Sequence changes in a nanobody against UPF0235 protein EPN42_14105

The target is the bacterial UPF0235 protein EPN42_14105.

Target sequence: MCTSACSRTPPSAPESRSERLLRVHVRPGARAECVSVTDDGGLLVATRARAVDGRANEAVRRLVAQAAGVPLREVLLVHGERSRTKLLQIANLTPQEALANVERNSR

Starting nanobody, numbered sequentially along the chain: QVQLVESGGGLVQPGGSLRLSCAASRSVSNIDLMGWYRQAPGKERESVASHLRSGRTVYADSVKGRFTISRDNAKNTVYLQMNSLKPEDTAVYYCTTYARGQSSLSWGQGTQVTVSS

Predicted complex (target, then binder):
């Protein structure tokens, strides 16, 4: 499912001090939707949703929820509503657990 | 119940090195992540390094280039090689695992690392 569009290294994100915040780099307007783990300990989310129409945030939350295997309501956008670099909180998972879940579910 | 046993902590001078190891108390074939957290006095616990089942490694920015995580899948053992140690690395280091069927990380009891003259 997730292909070369998700393999690129995202730009550096601001340092996060919270153990509960998951860094997400968003690639809007992608031909295929996917979620992958990045080398800097976050997620790369490719979505068909375009950045200009404001629907990317909902798509990112949905894709992350699906990839991590959690209900959508548990995925909260904490920072970066208008940015391609977002910080999310998943109510019942640490970022590390979310990364592990994403990798497990993609295989 | 998976139990985690850390070793390798201690007192070291700035610029020195330590190698931490952590073994699961029993073999678990479906460990999706092994890693290390640390907590310094008065600070929040933070992720230091993680080794995912895929082989991907993830490091906190503060330790990149100085720390190396590695994993021996046959022994369900994870190692943290800590080089160029700084006083700011002083903390209790906790081994963690996340296996299929777990609802959350499993934690070791911690091992003290002190970097001081």
């Amino acid at each position: 499912m997730c292909t070369s569009a998700c393999s690129r290294t995202p730009p550096s994100a601001p340092e996060s001090r919270s153990e509960r915040l998951l860094r997400v780099h968003v690639r809007p307007g992608a031909r295929a939707e996917c979620v992958s783990v990045t080398d800097d300990g976050g997620l790369l989310v490719a979505t068909r949703a375009r950045a200009v129409d404001g629907r990317a945030n909902e798509a990112v939350r949905r894709l992350v929820a699906q990839a991590a295997g959690v209900p959508l309501r548990e995925v909260l956008l904490v920072h970066g509503e208008r940015s391609r670099t977002k910080l999310l909180q998943i109510a019942n998972l640490t970022p590390q657990e979310a990364l592990a879940n994403v990798e497990r579910n993609s295989r | 119940q998976v139990q985690l046993v850390e070793s390798g902590g201690g007192l070291v001078q700035p610029g020195g090195s330590l190698r931490l190891s952590c073994a699961a108390s029993r073999s678990v074939s479906n460990i999706d992540l092994m890693g290390w957290y640390r907590q310094a006095p008065g600070k929040e616990r933070e992720s230091v390094a993680s080794h995912l089942r895929s082989g991907r490694t993830v490091y906190a920015d503060s330790v990149k280039g100085r720390f190396t995580i590695s994993r021996d899948n046959a022994k369900n053992t994870v190692y943290l090689q800590m080089n160029s140690l700084k006083p700011e690395d002083t903390a209790v280091y906790y081994c963690t695992t996340y296996a299929r069927g777990q609802s959350s990380l499993s934690w070791g009891q911690g091992t003290q690392v002190t970097v001081s003259s």

All structures and outcomes here come from computational prediction, not from measurement.

1. Problem: What does Leu105Val do in the nanobody's CDR3? Solution: Predicted affinity decreases, and the starting design remains the parent sequence. Leu105 rests against target Glu97 and hydrogen-bonds to it through the backbone, whereas the mutant cannot be placed reliably. Valine branches close to the backbone and may disturb that geometry.

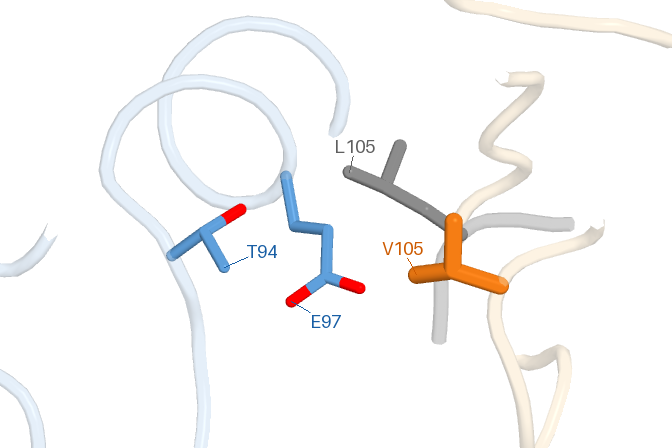
Leu105Val beside target Thr94 and Glu97, with the old side chain gray, the new one orange and target residues blue. The close-ups each come from a single predicted structure, whose polar contacts are dashed; only those that persist from model to model count as bonds in the text.

2. Problem: How does Leu33Asn, in CDR1, fare? Solution: The mutant underperforms in silico and is dropped. Leu33 lies against Gln96 and Ala100 on a target helix. The mutant's pose is uncertain, but a polar amide is probably a poor substitute for leucine's nonpolar surface here.

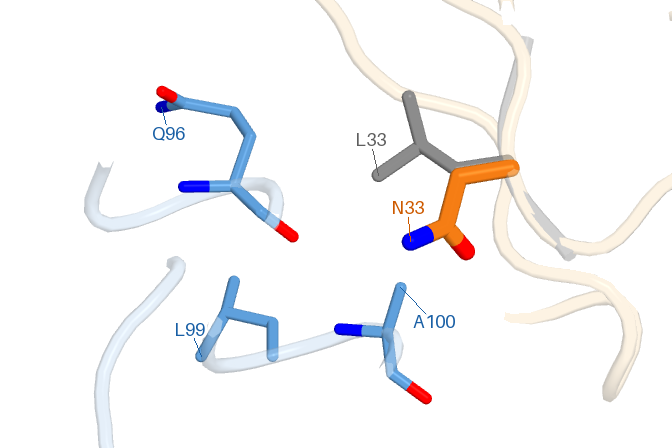
Leu33Asn with target Gln96, Leu99 and Ala100.

3. Problem: What follows from Leu105Pro in CDR3? Solution: The result is a predicted loss, so the parent sequence stays. No dependable pose emerges. Proline restricts the backbone and lacks an amide hydrogen, either of which could upset the hydrogen bond to target Glu97.

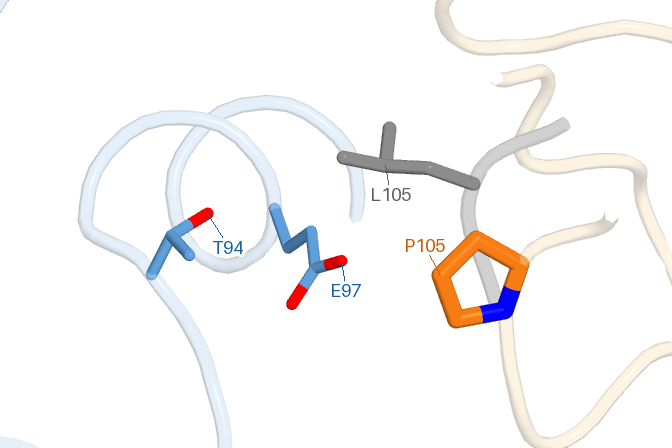
Leu105Pro with target Thr94 and Glu97.

4. Problem: What is the effect of Ser50Thr in CDR2? Solution: Predicted affinity rises, and this mutant becomes the parent sequence. Serine only grazes target Gln96, while threonine sits against it, its added methyl group probably filling a small gap. Nanobody Leu52 also gains contact with target Ala100. The gain comes despite nanobody Tyr37 losing its packing against Gln96 and nanobody Glu46 approaching the like-charged target Glu19.

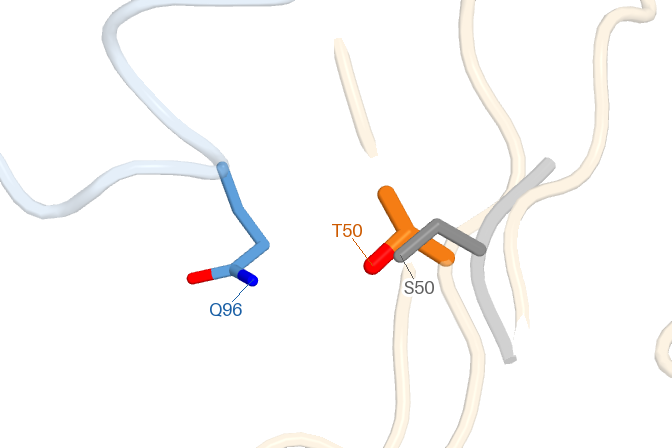
Ser50Thr with target Gln96.

5. Problem: How does Tyr98Lys, in CDR3, compare? Solution: Predicted affinity is about level, and the parent sequence is kept. Tyrosine covers target Glu97, Ala100 and Asn101 and hydrogen-bonds to Asn101. Lysine retains that bond and the Glu97 contact, suggesting that a long side chain with a donor at its tip can replace the ring.

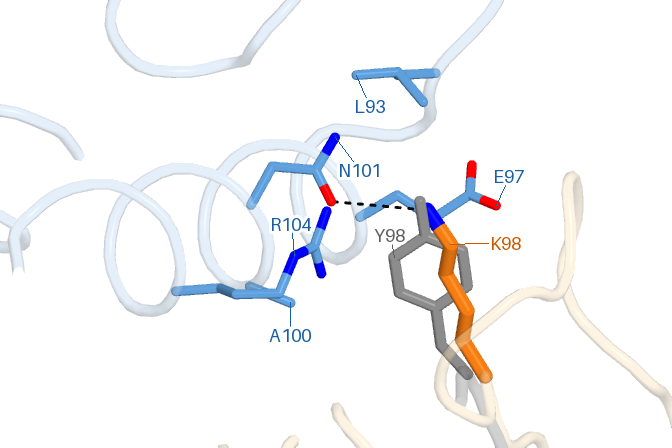
Tyr98Lys with target Glu97, Ala100 and Asn101.

6. Problem: What happens with Arg56Ile in CDR2? Solution: The mutant scores about even with the parent sequence and is not adopted. Arginine lies along target Val37 and Thr38 and forms salt bridges with Asp39 and Glu103. Isoleucine gives up the bridges but fits against Val37 and Asp39, so nonpolar contact may compensate for the charge pairing.

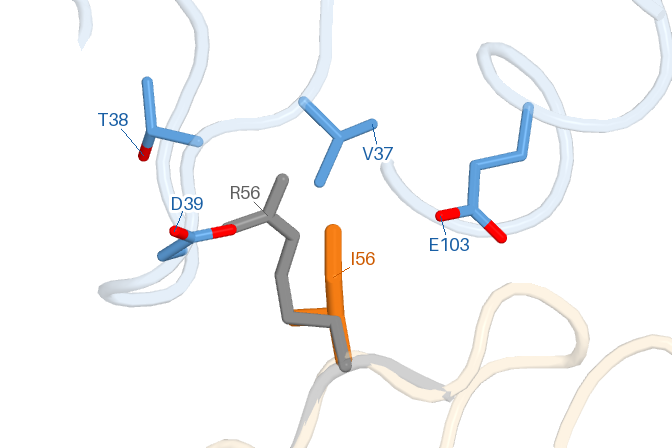
Arg56Ile with target Val37, Thr38, Asp39 and Glu103.

7. Problem: What does Ser50's successor accept in the CDR2 mutant Thr50Trp/Ser54Tyr? Solution: Predicted affinity falls sharply, and both changes are discarded. Thr50 touches target Gln96, and Ser54 hydrogen-bonds to target Glu103. With large rings at both positions, the pose is unresolved. Crowding is plausible, though neither change can be singled out.

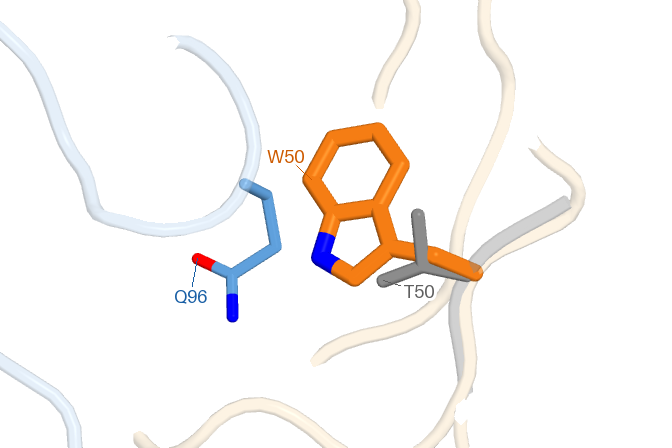
Thr50Trp, one change of the pair, with target Gln96.

8. Problem: How does Leu52Val, in CDR2, fare? Solution: It brings a large predicted loss and is set aside. Leu52 nestles against Ala100 and Glu103 on the target helix. The mutant has no trustworthy pose, but valine is one carbon shorter and may fail to reach that surface.

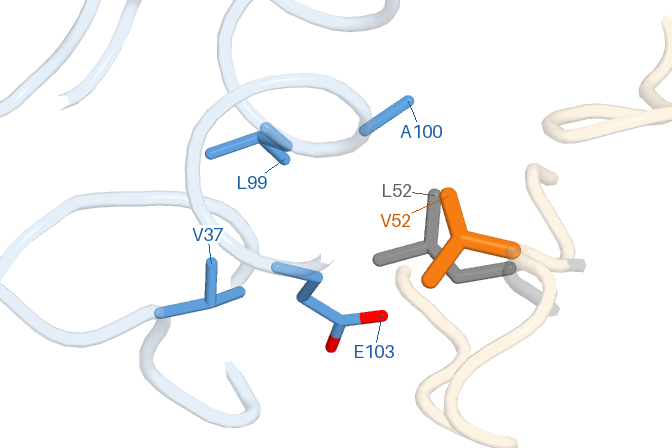
Leu52Val with target Val37, Leu99, Ala100 and Glu103.

9. Problem: What is the effect of Arg100Gly in CDR3? Solution: The mutant outperforms the parent sequence in silico and replaces it. Nanobody Arg100 presses against target Arg104 and lies near Arg107, bringing positive charges together. Glycine only brushes target Asn101 and Arg104. Relief of repulsion probably explains the gain, although nanobody Arg53 now comes near Arg104.

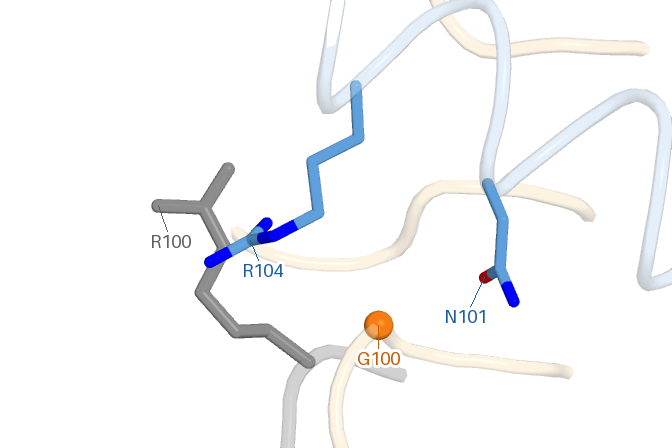
Arg100Gly with target Asn101 and Arg104.

10. Problem: What follows from Leu33Ile/Ser54Phe, in CDR1 and CDR2? Solution: Predicted affinity decreases steeply, and the parent sequence stands. The mutant cannot be positioned with confidence. Isoleucine reshapes the side chain that meets target Gln96 and Ala100, while phenylalanine cannot supply serine's hydrogen bond to target Glu103. Either could be responsible.

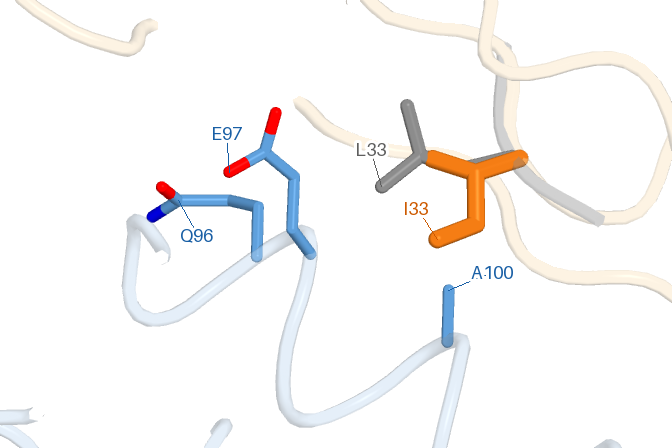
Leu33Ile, one change of the pair, with target Gln96, Glu97 and Ala100.

11. Problem: How does Arg56Thr/Ser104Gly, in CDR2 and CDR3, compare? Solution: It scores far below the parent sequence and is dropped. Its pose is uncertain. Arg56 bridges target Asp39 and Glu103 and hydrogen-bonds to the Val37 backbone, while Ser104 only skims target Glu97. Since isoleucine was tolerated at 56, lost salt bridges are an incomplete explanation. Threonine may offer too little nonpolar surface, or glycine may loosen CDR3.

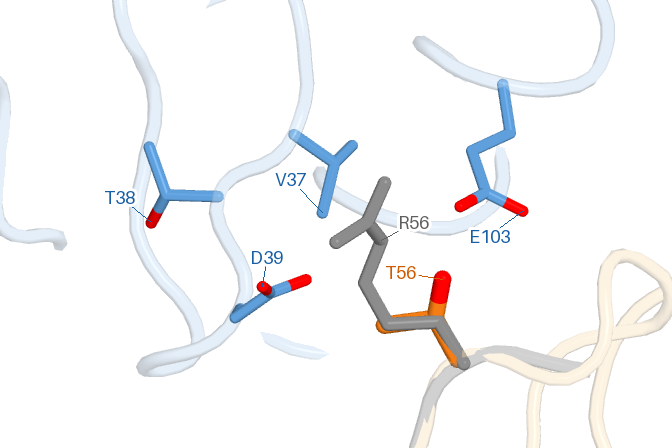
Arg56Thr, one change of the pair, with target Val37, Thr38, Asp39 and Glu103.

12. Problem: What does Asp32Thr/Gly100Val do, in CDR1 and CDR3? Solution: The predicted loss is large, and neither change is kept. No reliable placement is found. Threonine cannot reproduce Asp32's salt bridge with target Arg104, and valine adds bulk beside that same arginine. Their effects cannot be separated.

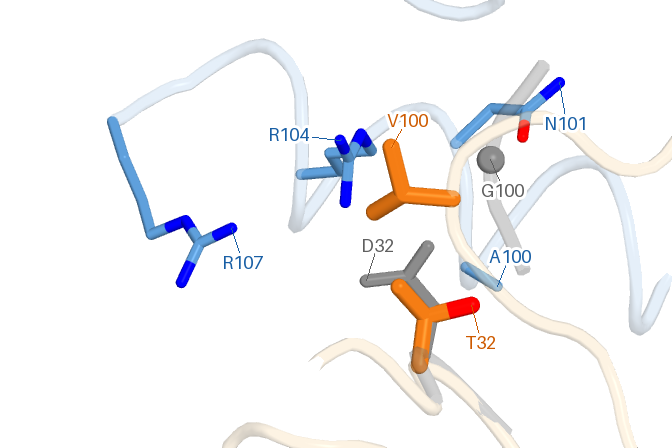
Asp32Thr/Gly100Val with target Ala100, Asn101, Arg104 and Arg107.

13. Problem: What happens with Val58Leu/Ser104Pro, in CDR2 and CDR3? Solution: Predicted affinity increases, making this the new parent sequence. Leucine meets target Gly41 as valine did, and proline, like serine, hardly reaches target Glu97. Nanobody Arg56 loses contact with target Thr38. These contacts do not explain the gain; a closer fit at 58 or a stiffer CDR3 might.

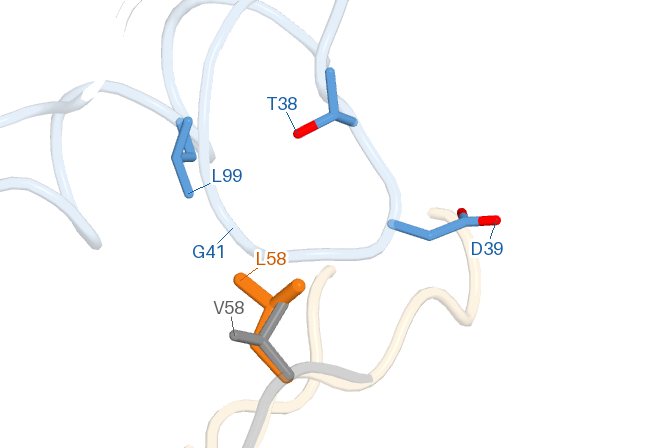
Val58Leu, one change of the pair, with target Thr38, Asp39, Gly41 and Leu99.

14. Problem: How does Asp32Ser/Leu58Arg, in CDR1 and CDR2, fare? Solution: The mutant underperforms badly in silico and is discarded. Serine loses the salt bridge with target Arg104, and arginine trades leucine's snug contact with target Gly41 for glancing ones, including Gly41, Gln96 and Leu99. Hydrogen bonds from nanobody Tyr37 to target Gln96 and from the Leu105 backbone to target Glu97 disappear, though nanobody Gly101 gains one to target Asn101. Both changes may contribute.

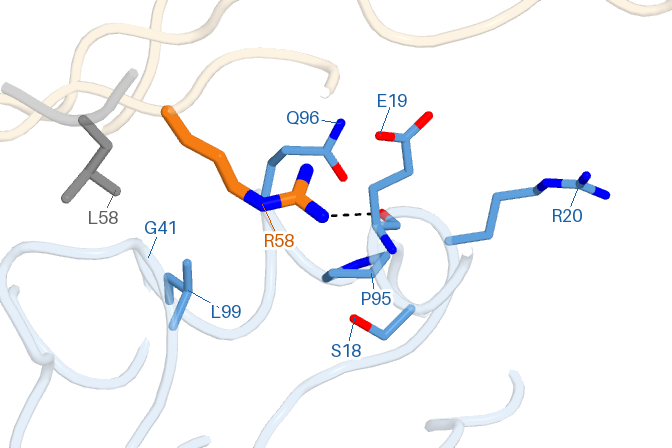
Leu58Arg, one change of the pair, with target Glu19, Gly41, Gln96 and Leu99.

15. Problem: What is the effect of Asp32Tyr/Tyr98Phe, in CDR1 and CDR3? Solution: Predicted affinity falls, so the parent sequence is retained. Tyr32 still touches target Arg104 but forms no salt bridge. Phe98 keeps tyrosine's packing but lacks the hydroxyl that bonds to target Asn101. The pose shifts, with the same hydrogen bonds lost and gained elsewhere as in mutant 14. Packing alone seems not to replace these polar interactions, though which matters more is unclear.

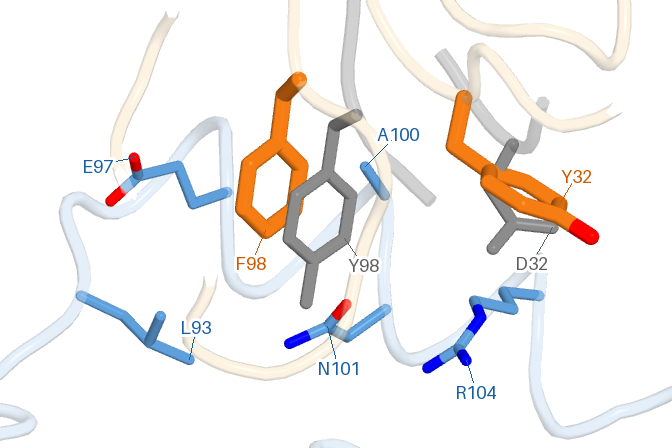
Asp32Tyr/Tyr98Phe with target Glu97, Ala100, Asn101 and Arg104.

16. Problem: What follows from Leu58Phe/Leu105Ser, in CDR2 and CDR3? Solution: There is a predicted gain, and both changes enter the parent sequence. In a shifted pose, phenylalanine extends the contact at target Gly41 to Asp39, Asp40 and Leu99. Serine gives up leucine's packing but hydrogen-bonds to target Glu97. A broad ring plausibly suits the surface left open by a glycine, and a hydroxyl suits a carboxylate, but neither change is tested alone.

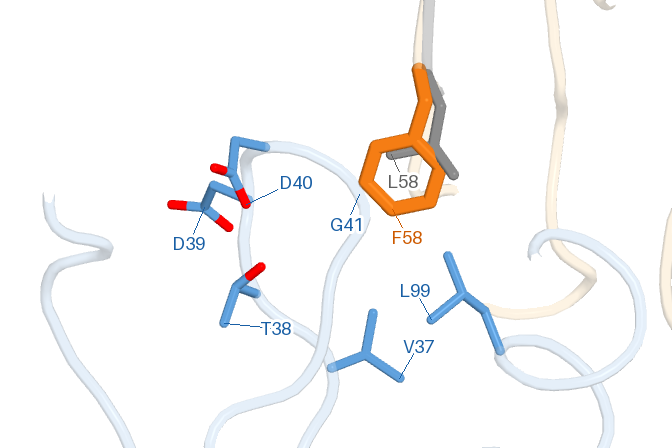
Leu58Phe, one change of the pair, with target Asp39, Asp40, Gly41 and Leu99.

17. Problem: What does Ser54Glu do in CDR2? Solution: Predicted affinity drops markedly, and the change is rejected. The mutant has no settled pose. It replaces the hydroxyl bonded to target Glu103 with a longer, negatively charged side chain, which probably repels or crowds that glutamate.

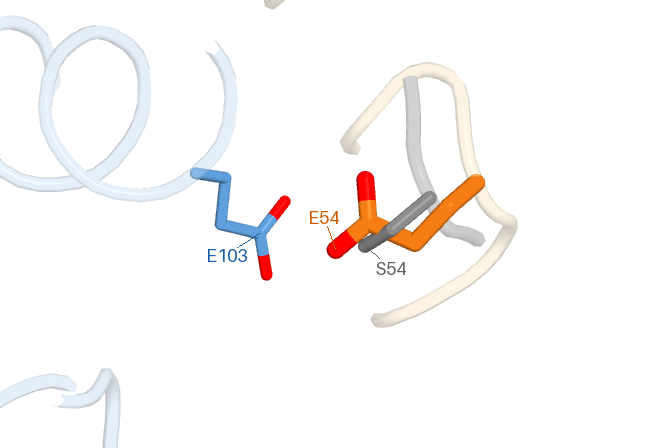
Ser54Glu with target Glu103.

18. Problem: How does Ser54His/Tyr98Asp, in CDR2 and CDR3, compare? Solution: It scores well below the parent sequence, which is kept. The nanobody adopts a different pose, in which His54 has no consistent target contact and Asp98 only grazes target Arg20, Gln89 and Leu93. The original bonds to target Glu103 and Asn101 are gone from these positions. Histidine may be too bulky, and aspartate may be repelled by target Glu97; their shares are unknown.

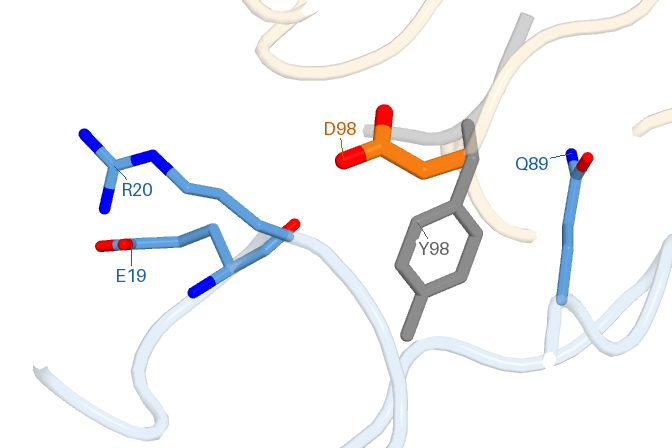
Tyr98Asp, one change of the pair, with target Glu19, Arg20 and Gln89.

The best design overall is mutant 16, which carries Ser50Thr/Val58Phe/Arg100Gly/Ser104Pro/Leu105Ser. It far outperforms the starting nanobody in silico, and its interface is predicted with confidence.

Final sequence: QVQLVESGGGLVQPGGSLRLSCAASRSVSNIDLMGWYRQAPGKERESVATHLRSGRTFYADSVKGRFTISRDNAKNTVYLQMNSLKPEDTAVYYCTTYAGGQSPSSWGQGTQVTVSS

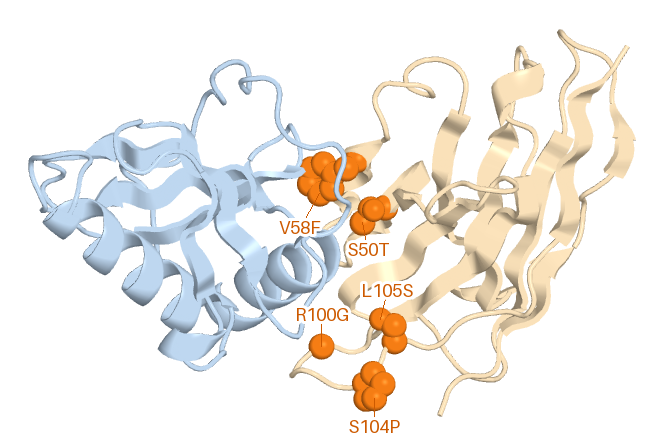
The final complex, with the target pale blue, the nanobody pale orange and side chains that differ from the start as orange spheres.

The predictions favor a binder that covers the target helix from Gln96 to Arg104 and reaches the neighboring stretch from Val37 to Gly41. Nanobody Leu33 and Leu52 supply nonpolar contact around target Ala100, with Thr50 fitting against Gln96. Polar partners surround them: Asp32 for target Arg104, Tyr37 for Gln96, a small Ser54 for Glu103, and a long donor at 98, tyrosine or lysine, for Asn101. Position 56 accepts arginine or isoleucine against target Val37. Phe58 over target Gly41, Pro104, and Ser105 beside target Glu97 are also favored, although each arrived with another change.

The predictions disfavor arginine at nanobody position 100, near the target's own arginines, and glutamate at 54, near its Glu103. They also argue against asparagine at 33, valine at 52, and valine or proline at 105. Every mutant that replaces Asp32 or puts a ring at 54 has lower predicted affinity, but these all carry a second change, so that caution is less certain.